Engineer: A glutamate on one strand of our target, a KTSC domain-containing protein from the Bacteroidota/Chlorobiota group, lies beside both the CDR2 and CDR3 loops of our nanobody binder.

The target sequence is: MSKEVDSYKLGNIQVIISETDDPNKFNVDCNDGTYHSEFTVRKYEYENYKRHMNQKIKNGYKAQYEEESGDSDNA

The starting binder is: QVQLVESGGGLVQPGGSLRLSCAASGSISPNNVRGWYRQAPGKQRELVAHIGSDGTTRYADSVKGRFTISRDNAKNTVYLQMNSLKPEDTAVYYCNEPPVRERLGMLFWSTRLSSWGQGTQVTVSS

Structure prediction before any mutation:
Amino acid sequence: MSKEVDSYKLGNIQVIISETDDPNKFNVDCNDGTYHSEFTVRKYEYENYKRHMNQKIKNGYKAQYEEESGDSDNA
Amino acid sequence: QVQLVESGGGLVQPGGSLRLSCAASGSISPNNVRGWYRQAPGKQRELVAHIGSDGTTRYADSVKGRFTISRDNAKNTVYLQMNSLKPEDTAVYYCNEPPVRERLGMLFWSTRLSSWGQGTQVTVSS
């Protein structure tokens, strides 16, 4: 089991922050029931810019849902 | 494309152990997630465990402490070591490596997977 640092909900997105083998990075694991998502973040970014990281998560899910529709609505 | 073959299932007594193997062939993404799933008769398929290419693991609560997912990159194989097996672990076990998309530096994959193999039957019975 990864060492969990933080766990919270962002709307309906479950977010789990855990340690990595890199002492300067955290792993971010997200799940909104439809999609899993994963990325790493520098510890200073999580500690000092968490609001921006959370906005990135929201934007990433928005982008994923736009692609899921399979629409080339711009075409 | 990645092609996956599950093996290692069988009939065991409660408390027994099995090791499942998920061998991959073909093109493997450097940023991949491979998971074990199971489906008991009359139930929906559920995630059991997954492992990322960096070795990060996640487990369903029902198997924590009893099952261990691991990866042998030299063999392109992911294993599920199942210890302290219970009758409720009886199911067909499937391996899957979902298509992964990158958005804004984040990896995404669906919780609803398709393209399932035949799986490997695990039966835990006295």

Analyst: That is target Glu38. The binder's CDR3 forms backbone hydrogen bonds along its strand and reaches the helical surface around target Gly60. Every structure and binding effect here is inferred by computation, not observed. Each round mutates the template, meaning the best binder so far.

Engineer: What would you expect from tyrosine in place of Trp109, which lies along target His36, Ser37 and Glu38 and pairs backbones with His36?

Analyst: Expect much weaker binding. The variant has no reliable modelled position, suggesting that the smaller ring cannot replace tryptophan's broad cover of the strand. The template stands.

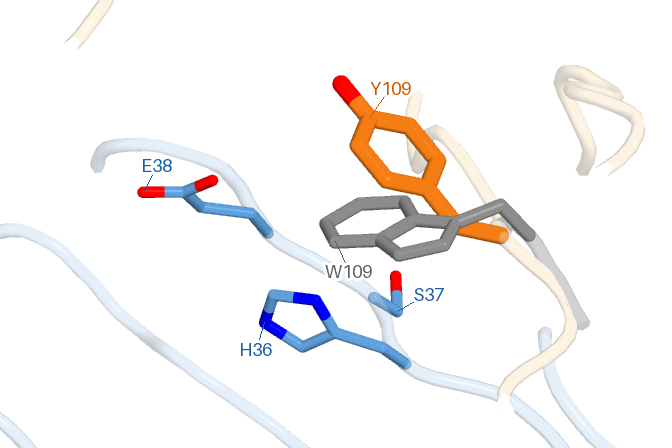
Tyrosine (orange) in place of binder Trp109 (gray), with target His36, Ser37 and Glu38 (blue). In every panel, a dashed line is a polar contact in that particular model; the description keeps to bonds found in a majority of the models.

Engineer: Take phenylalanine in place of Gly52 and lysine in place of both Leu107 and Leu113. Only Leu107 has steady contacts, through its backbone to target Ser37 and Glu38. Does affinity rise or fall?

Analyst: Predicted affinity rises, and this becomes the template. Phe52 rests against target Glu38, Lys107 keeps the backbone bonds, and Lys113 hydrogen-bonds to target Tyr35 and pairs with Glu68. Binder Arg58 gains a salt bridge to target Glu38, while binder Thr111 loses contacts. Added packing and positive charge plausibly suit this acidic surface, though no mutation is isolated.

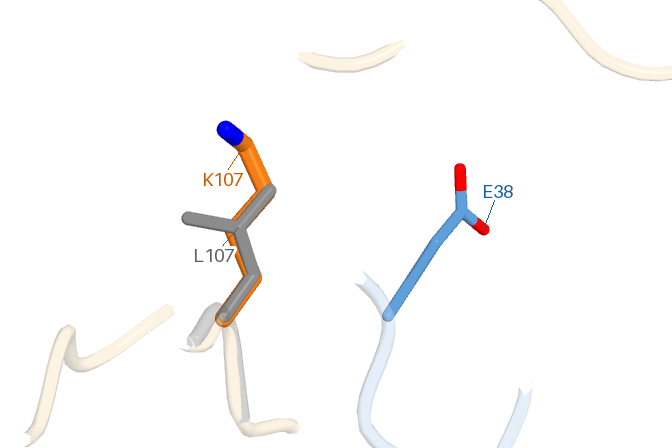
Lysine in place of binder Leu107, with target Glu38.

Engineer: What is your verdict on alanine in place of Ser114, which has no steady target contact?

Analyst: Neutral; predicted binding is about flat. Alanine makes no steady contact either, so the hydroxyl seems dispensable. Binder Thr111 gains a hydrogen bond to target His36, but the template keeps serine.

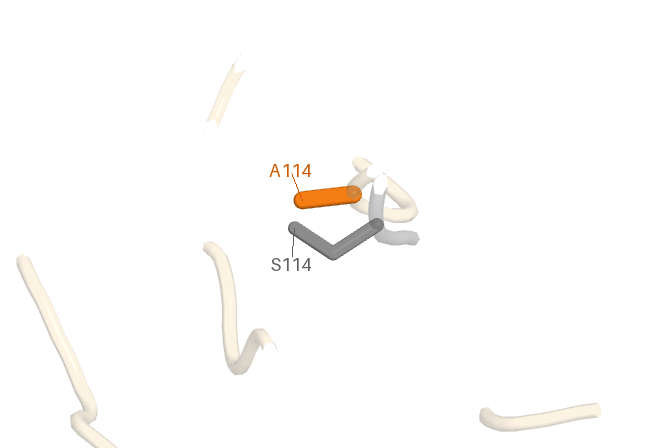
Alanine in place of binder Ser114, with no target residue close enough to draw.

Engineer: Binder Arg58 forms salt bridges with target Asp29 and Glu38, Leu104 touches target Asn59, and Phe108 nestles among target Ser37, Gly60, Tyr61 and Gln64. Is binding worse with tryptophan, alanine and serine in their respective places?

Analyst: Yes, far worse in the prediction, and no dependable complex emerges. Losing the charge pairing and the aromatic filling together is a likely cause.

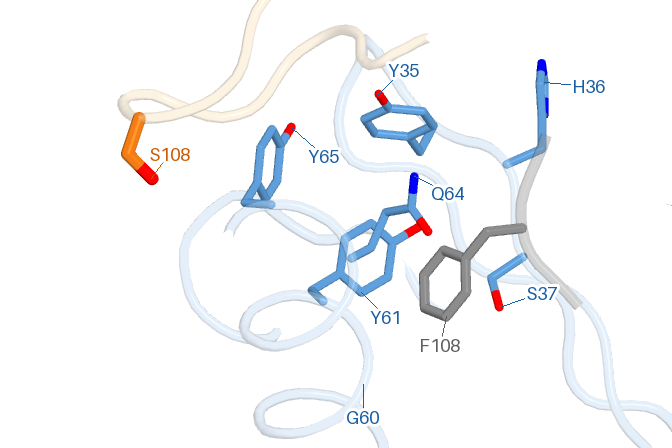
Serine in place of binder Phe108, overlaid on the template's pose near target Ser37, Gly60, Tyr61 and Gln64.

Engineer: With those same template contacts, what would you expect from leucine in place of Arg58 and asparagine in place of both Leu104 and Phe108?

Analyst: Expect much weaker binding, again without a trustworthy placement. Leucine cannot form salt bridges, and asparagine probably fills the ring's space poorly, but their effects are inseparable.

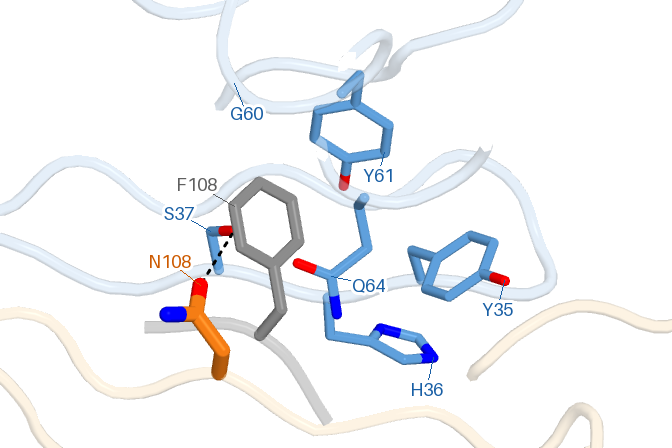
Asparagine in place of binder Phe108, with target Ser37, Gly60, Tyr61 and Gln64.

Engineer: Consider tyrosine in place of Phe108 in that niche, arginine in place of Ser110, which contacts target Thr34 and Tyr35, and proline in place of Thr111, which grazes target His36. Is affinity gained or lost?

Analyst: Much is lost, by prediction. Yet Tyr108 adds a hydrogen bond to target Tyr61's backbone, Arg110 pairs with target Glu68, and Pro111 meets target His36. Binder Leu104 leaves target Asn59, but the contacts hardly explain the drop. Proline may strain the loop.

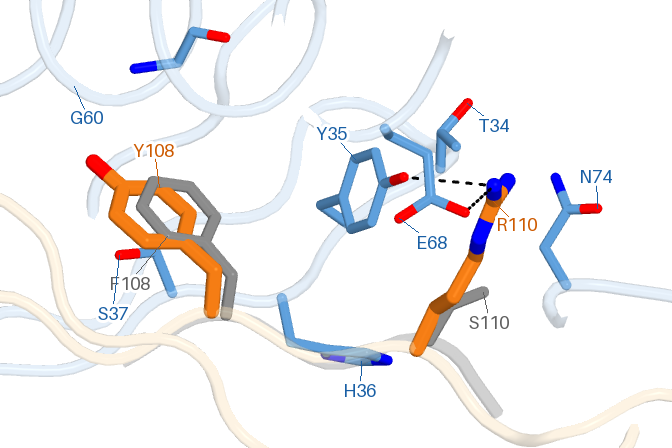
Tyrosine in place of binder Phe108 and arginine in place of Ser110, with target Thr34, Tyr35, Tyr61 and Glu68.

Engineer: Binder Arg101 skims target Gln64, Arg112 bonds to target Gly33's backbone, and Lys113 engages target Tyr35 and Glu68. What is your verdict on lysine, isoleucine and tyrosine in their respective places?

Analyst: Unfavourable; computed binding falls steeply. Lys101 and Ile112 only brush the target, and Tyr113 has no lasting contact. Losing positive charge, including the salt bridge to target Glu68, may contribute.

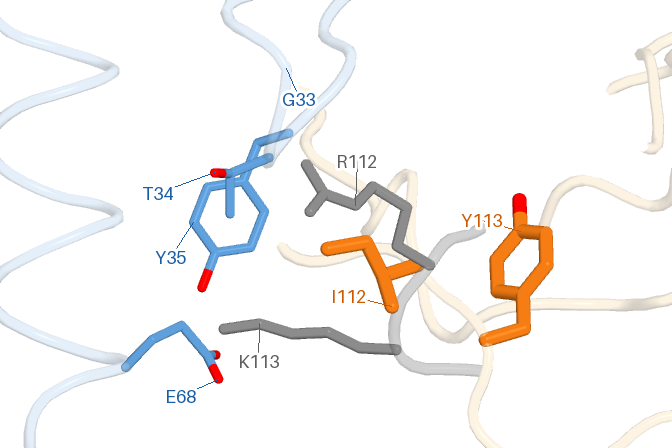
Tyrosine in place of binder Lys113 and isoleucine in place of Arg112, with target Gly33, Thr34, Tyr35 and Glu68.

Engineer: Is binding worse with proline in place of Phe52, tyrosine in place of Arg101 and valine in place of Met106? Phe52 covers target Glu38, Arg101 skims target Gln64, and Met106 reaches target Phe39, Lys56 and Ile57.

Analyst: Yes, it is predicted to be far worse. Tyr101 leans on target Gln64, but Pro52 loses contact and Val106 retains only target Lys56. Short, branched valine probably lacks methionine's reach, though the blame may be shared.

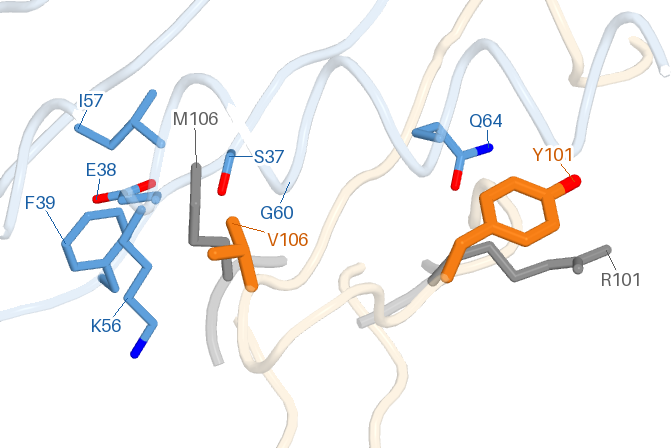
Valine in place of binder Met106 and tyrosine in place of Arg101, with target Phe39, Lys56, Ile57 and Gln64.

Engineer: What would you expect from asparagine in place of Arg103, valine in place of Ser110 and glycine in place of Thr111? Arg103 spans target Ala63, Gln64 and Glu67, while the others sit by target Thr34 through His36.

Analyst: Expect much weaker binding. No convincing arrangement appears. Valine lacks serine's hydrogen-bonding hydroxyl, and glycine may loosen the loop.

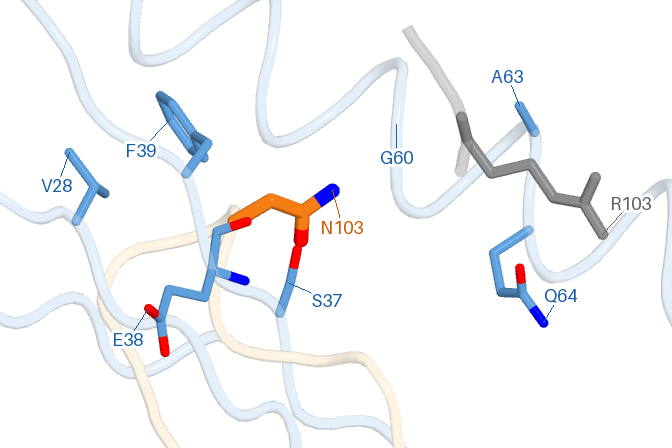
Asparagine in place of binder Arg103, overlaid on the template's pose near target Gly60, Ala63 and Gln64.

Engineer: Binder Phe52 covers target Glu38, Lys107's backbone bonds to that strand, and Arg112 bonds to target Gly33. With proline, tyrosine and lysine in their respective places, does affinity rise or fall?

Analyst: Predicted affinity falls sharply. The complex is too uncertain to read contacts from, though proline may distort CDR2 as well as removing its ring.

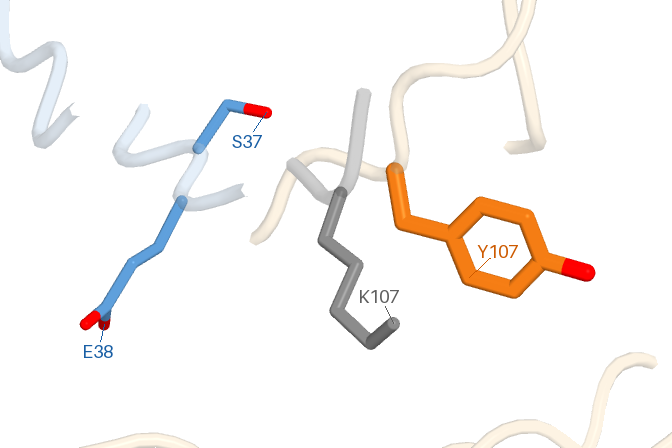
Tyrosine in place of binder Lys107, with target Ser37 and Glu38.

Engineer: How do you judge isoleucine in place of Thr56, phenylalanine in place of Leu104 and proline in place of Phe108? Thr56 has no steady partner, Leu104 touches target Asn59, and Phe108 sits between the target's strand and helix.

Analyst: Very unfavourable for predicted binding, with no settled placement. Proline removes both the aromatic ring and a backbone hydrogen-bond donor, a plausible but unisolated cause.

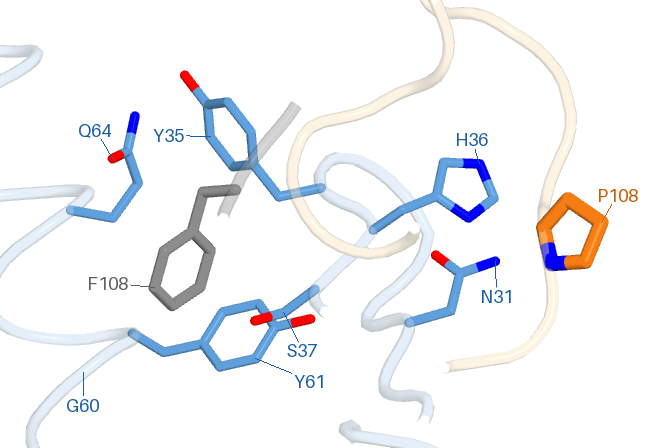
Proline in place of binder Phe108, overlaid on the template's pose near target Ser37, Gly60, Tyr61 and Gln64.

Engineer: Is binding worse with just glutamine in place of Phe52, the ring against target Glu38?

Analyst: Yes, predicted binding is worse. Glutamine only grazes Glu38, and binder Lys107 loses its backbone pairing with that residue. A flat ring probably supports the glutamate's side chain better than a flexible amide does.

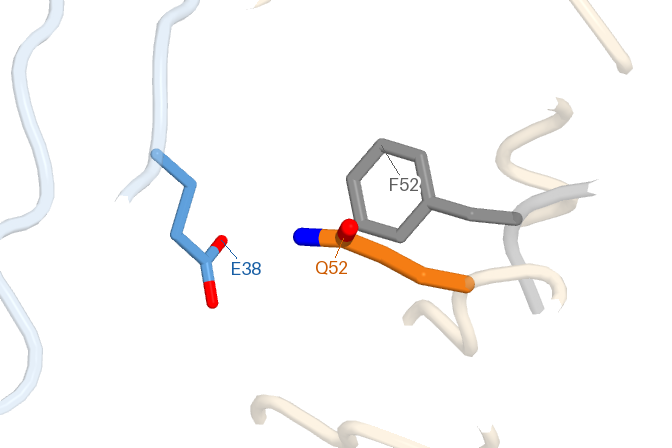
Glutamine in place of binder Phe52, with target Glu38.

Engineer: What would you expect from asparagine in place of Arg58, histidine in place of Met106 and leucine in place of Ser110? Their target partners include Asp29, Phe39 and Thr34, respectively.

Analyst: Expect far weaker binding. The binder sits differently, and none of the new residues holds a contact. Presumably too many anchors change at once.

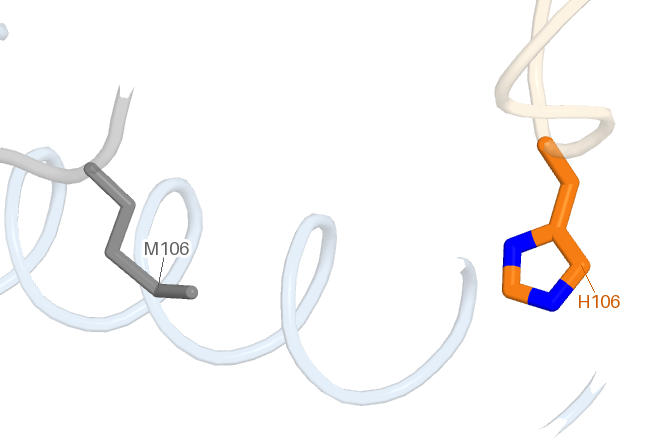
Histidine in place of binder Met106, with the template overlaid on the new pose and no target residue close enough to draw.

Engineer: Take lysine in place of Arg58, valine in place of Leu104 and phenylalanine in place of Gly105. Arg58 pairs with target Asp29 and Glu38, Leu104 meets target Asn59, and Gly105 brushes target Phe39. Is affinity gained or lost?

Analyst: A large loss is predicted, with no credible bound geometry. Lysine keeps the charge but not arginine's forked shape, and a ring may not fit where glycine sits.

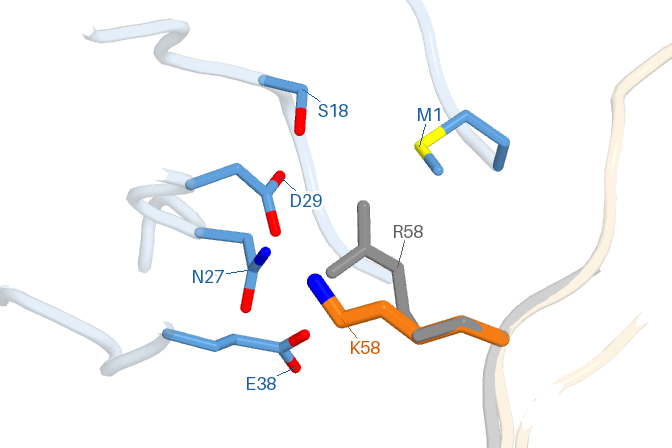
Lysine in place of binder Arg58, overlaid on the template's pose near target Asn27, Asp29 and Glu38.

Engineer: What is your verdict on glycine in place of Arg101, which only skims target Gln64?

Analyst: Unfavourable; computed binding drops steeply, and the placement becomes unreliable. That faint contact doesn't explain it. Arginine may support the loop's shape or supply useful charge.

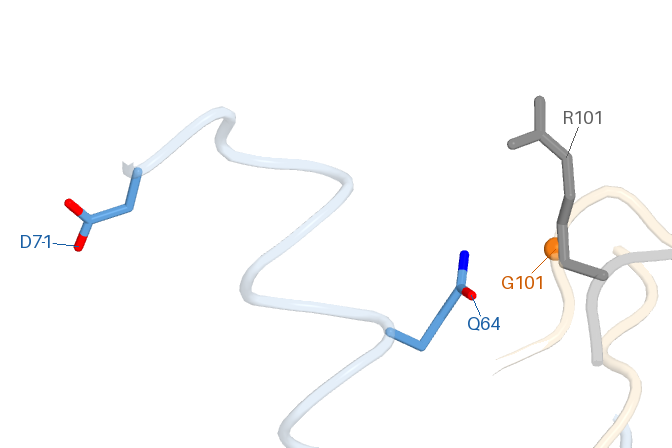
Glycine in place of binder Arg101, with target Gln64 and Asp71.

Engineer: Binder Arg103 spans target Ala63, Gln64 and Glu67, Lys107 bonds to target Ser37 and Glu38, and Thr111 grazes target His36. Is binding worse with valine, arginine and leucine in their respective places?

Analyst: No, it is predicted to be about equal. Val103 keeps only target Ala63 and Arg107 only target Ser37, while Leu111 settles against target His36. Gains may offset losses. The template stays.

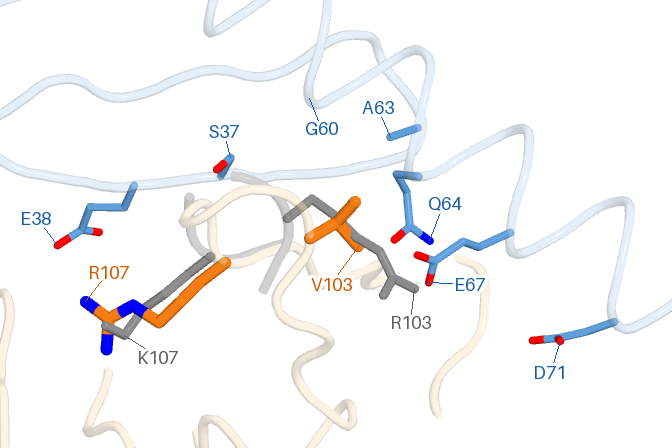
Valine in place of binder Arg103 and arginine in place of Lys107, with target Ser37, Glu38, Ala63, Gln64 and Glu67.

Engineer: What would you expect from alanine in place of Pro98, which has no lasting target contact?

Analyst: Expect stronger binding, and this becomes the template. Ala98 has no steady contact either. Binder Met106 gains target Tyr61, while binder Arg112 and Lys113 lose hydrogen bonds. The effect looks indirect, perhaps from relaxing the base of CDR3.

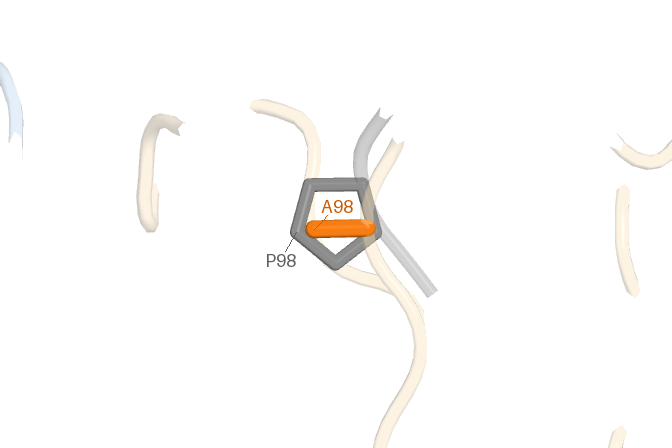
Alanine in place of binder Pro98, with no target residue close enough to draw.

Engineer: Binder Phe52 covers target Glu38, Arg58 now engages target Ser18, Asn27, Asp29 and Glu38, and Tyr59 pairs backbones with target Met1. With serine, valine and leucine in their respective places, does affinity rise or fall?

Analyst: Modelled affinity falls a long way. Ser52 and Leu59 hold no contact, and Val58 merely brushes target Glu38. Stripping CDR2 of its packing and salt bridges is the likely reason.

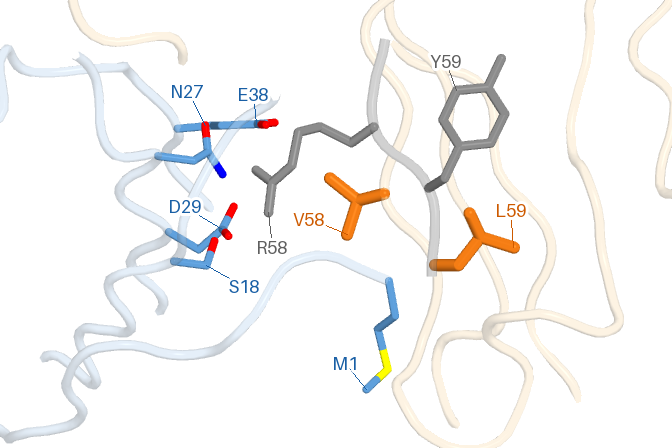
Valine in place of binder Arg58 and leucine in place of Tyr59, with target Met1, Ser18, Asn27, Asp29 and Glu38.

Engineer: How do you judge serine in place of Pro30, leucine in place of Thr111 and alanine in place of Ser114? Only Thr111 meets the target, lightly, at Thr34 and His36.

Analyst: Favourable; predicted binding goes up, and all three join the template. Leu111 lies against target His36, binder Asp61 gains a hydrogen bond to target Ser2, and Ser30 and Ala114 have no steady partners. Alanine alone is neutral in the earlier round, so leucine's larger nonpolar surface or a freer CDR1 may be responsible.

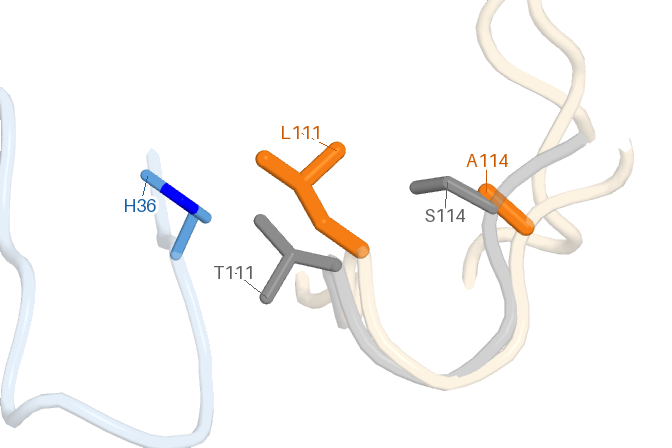
Leucine in place of binder Thr111 and alanine in place of Ser114, with target His36.

Engineer: Which design comes out best overall?

Analyst: This template, which is predicted to bind far better than the start. It carries Ser30, Phe52, Ala98, Lys107, Leu111, Lys113 and Ala114.

Its sequence is: QVQLVESGGGLVQPGGSLRLSCAASGSISSNNVRGWYRQAPGKQRELVAHIFSDGTTRYADSVKGRFTISRDNAKNTVYLQMNSLKPEDTAVYYCNEAPVRERLGMKFWSLRKASWGQGTQVTVSS

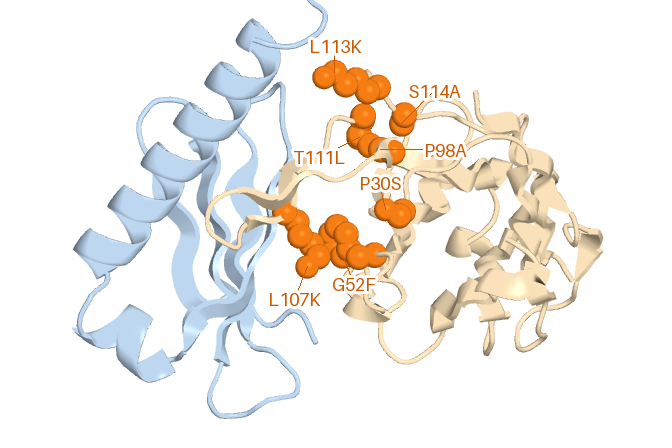
The final complex, with the target pale blue, the binder pale orange and side chains that differ from the start as orange spheres.

Engineer: So what does this target want from a binder?

Analyst: The predictions favour a CDR3 whose backbone, at positions 107 and 109, pairs with the target strand from His36 to Glu38. Large nonpolar side chains surround that pairing: Trp109 along the strand, Phe108 between strand and helix, and Met106 reaching target Phe39, Lys56 and Ile57. Binder Ser110 supplies a hydrogen bond to target Thr34, and leucine fits at 111. In CDR2, they favour a ring at 52 against target Glu38 and arginine at 58 pairing with target Asp29. Away from the main contacts, they prefer arginine at 101 and alanine over proline at 98.

They disfavour shrinking the anchors or putting proline among them. Removing positive charge usually accompanies a predicted loss, although valine at 103 is tolerated in one combination. Single mutations support the preferences at binder positions 52, 98, 101 and 109, while the rest depend on modelled contacts and combined mutations and are less certain.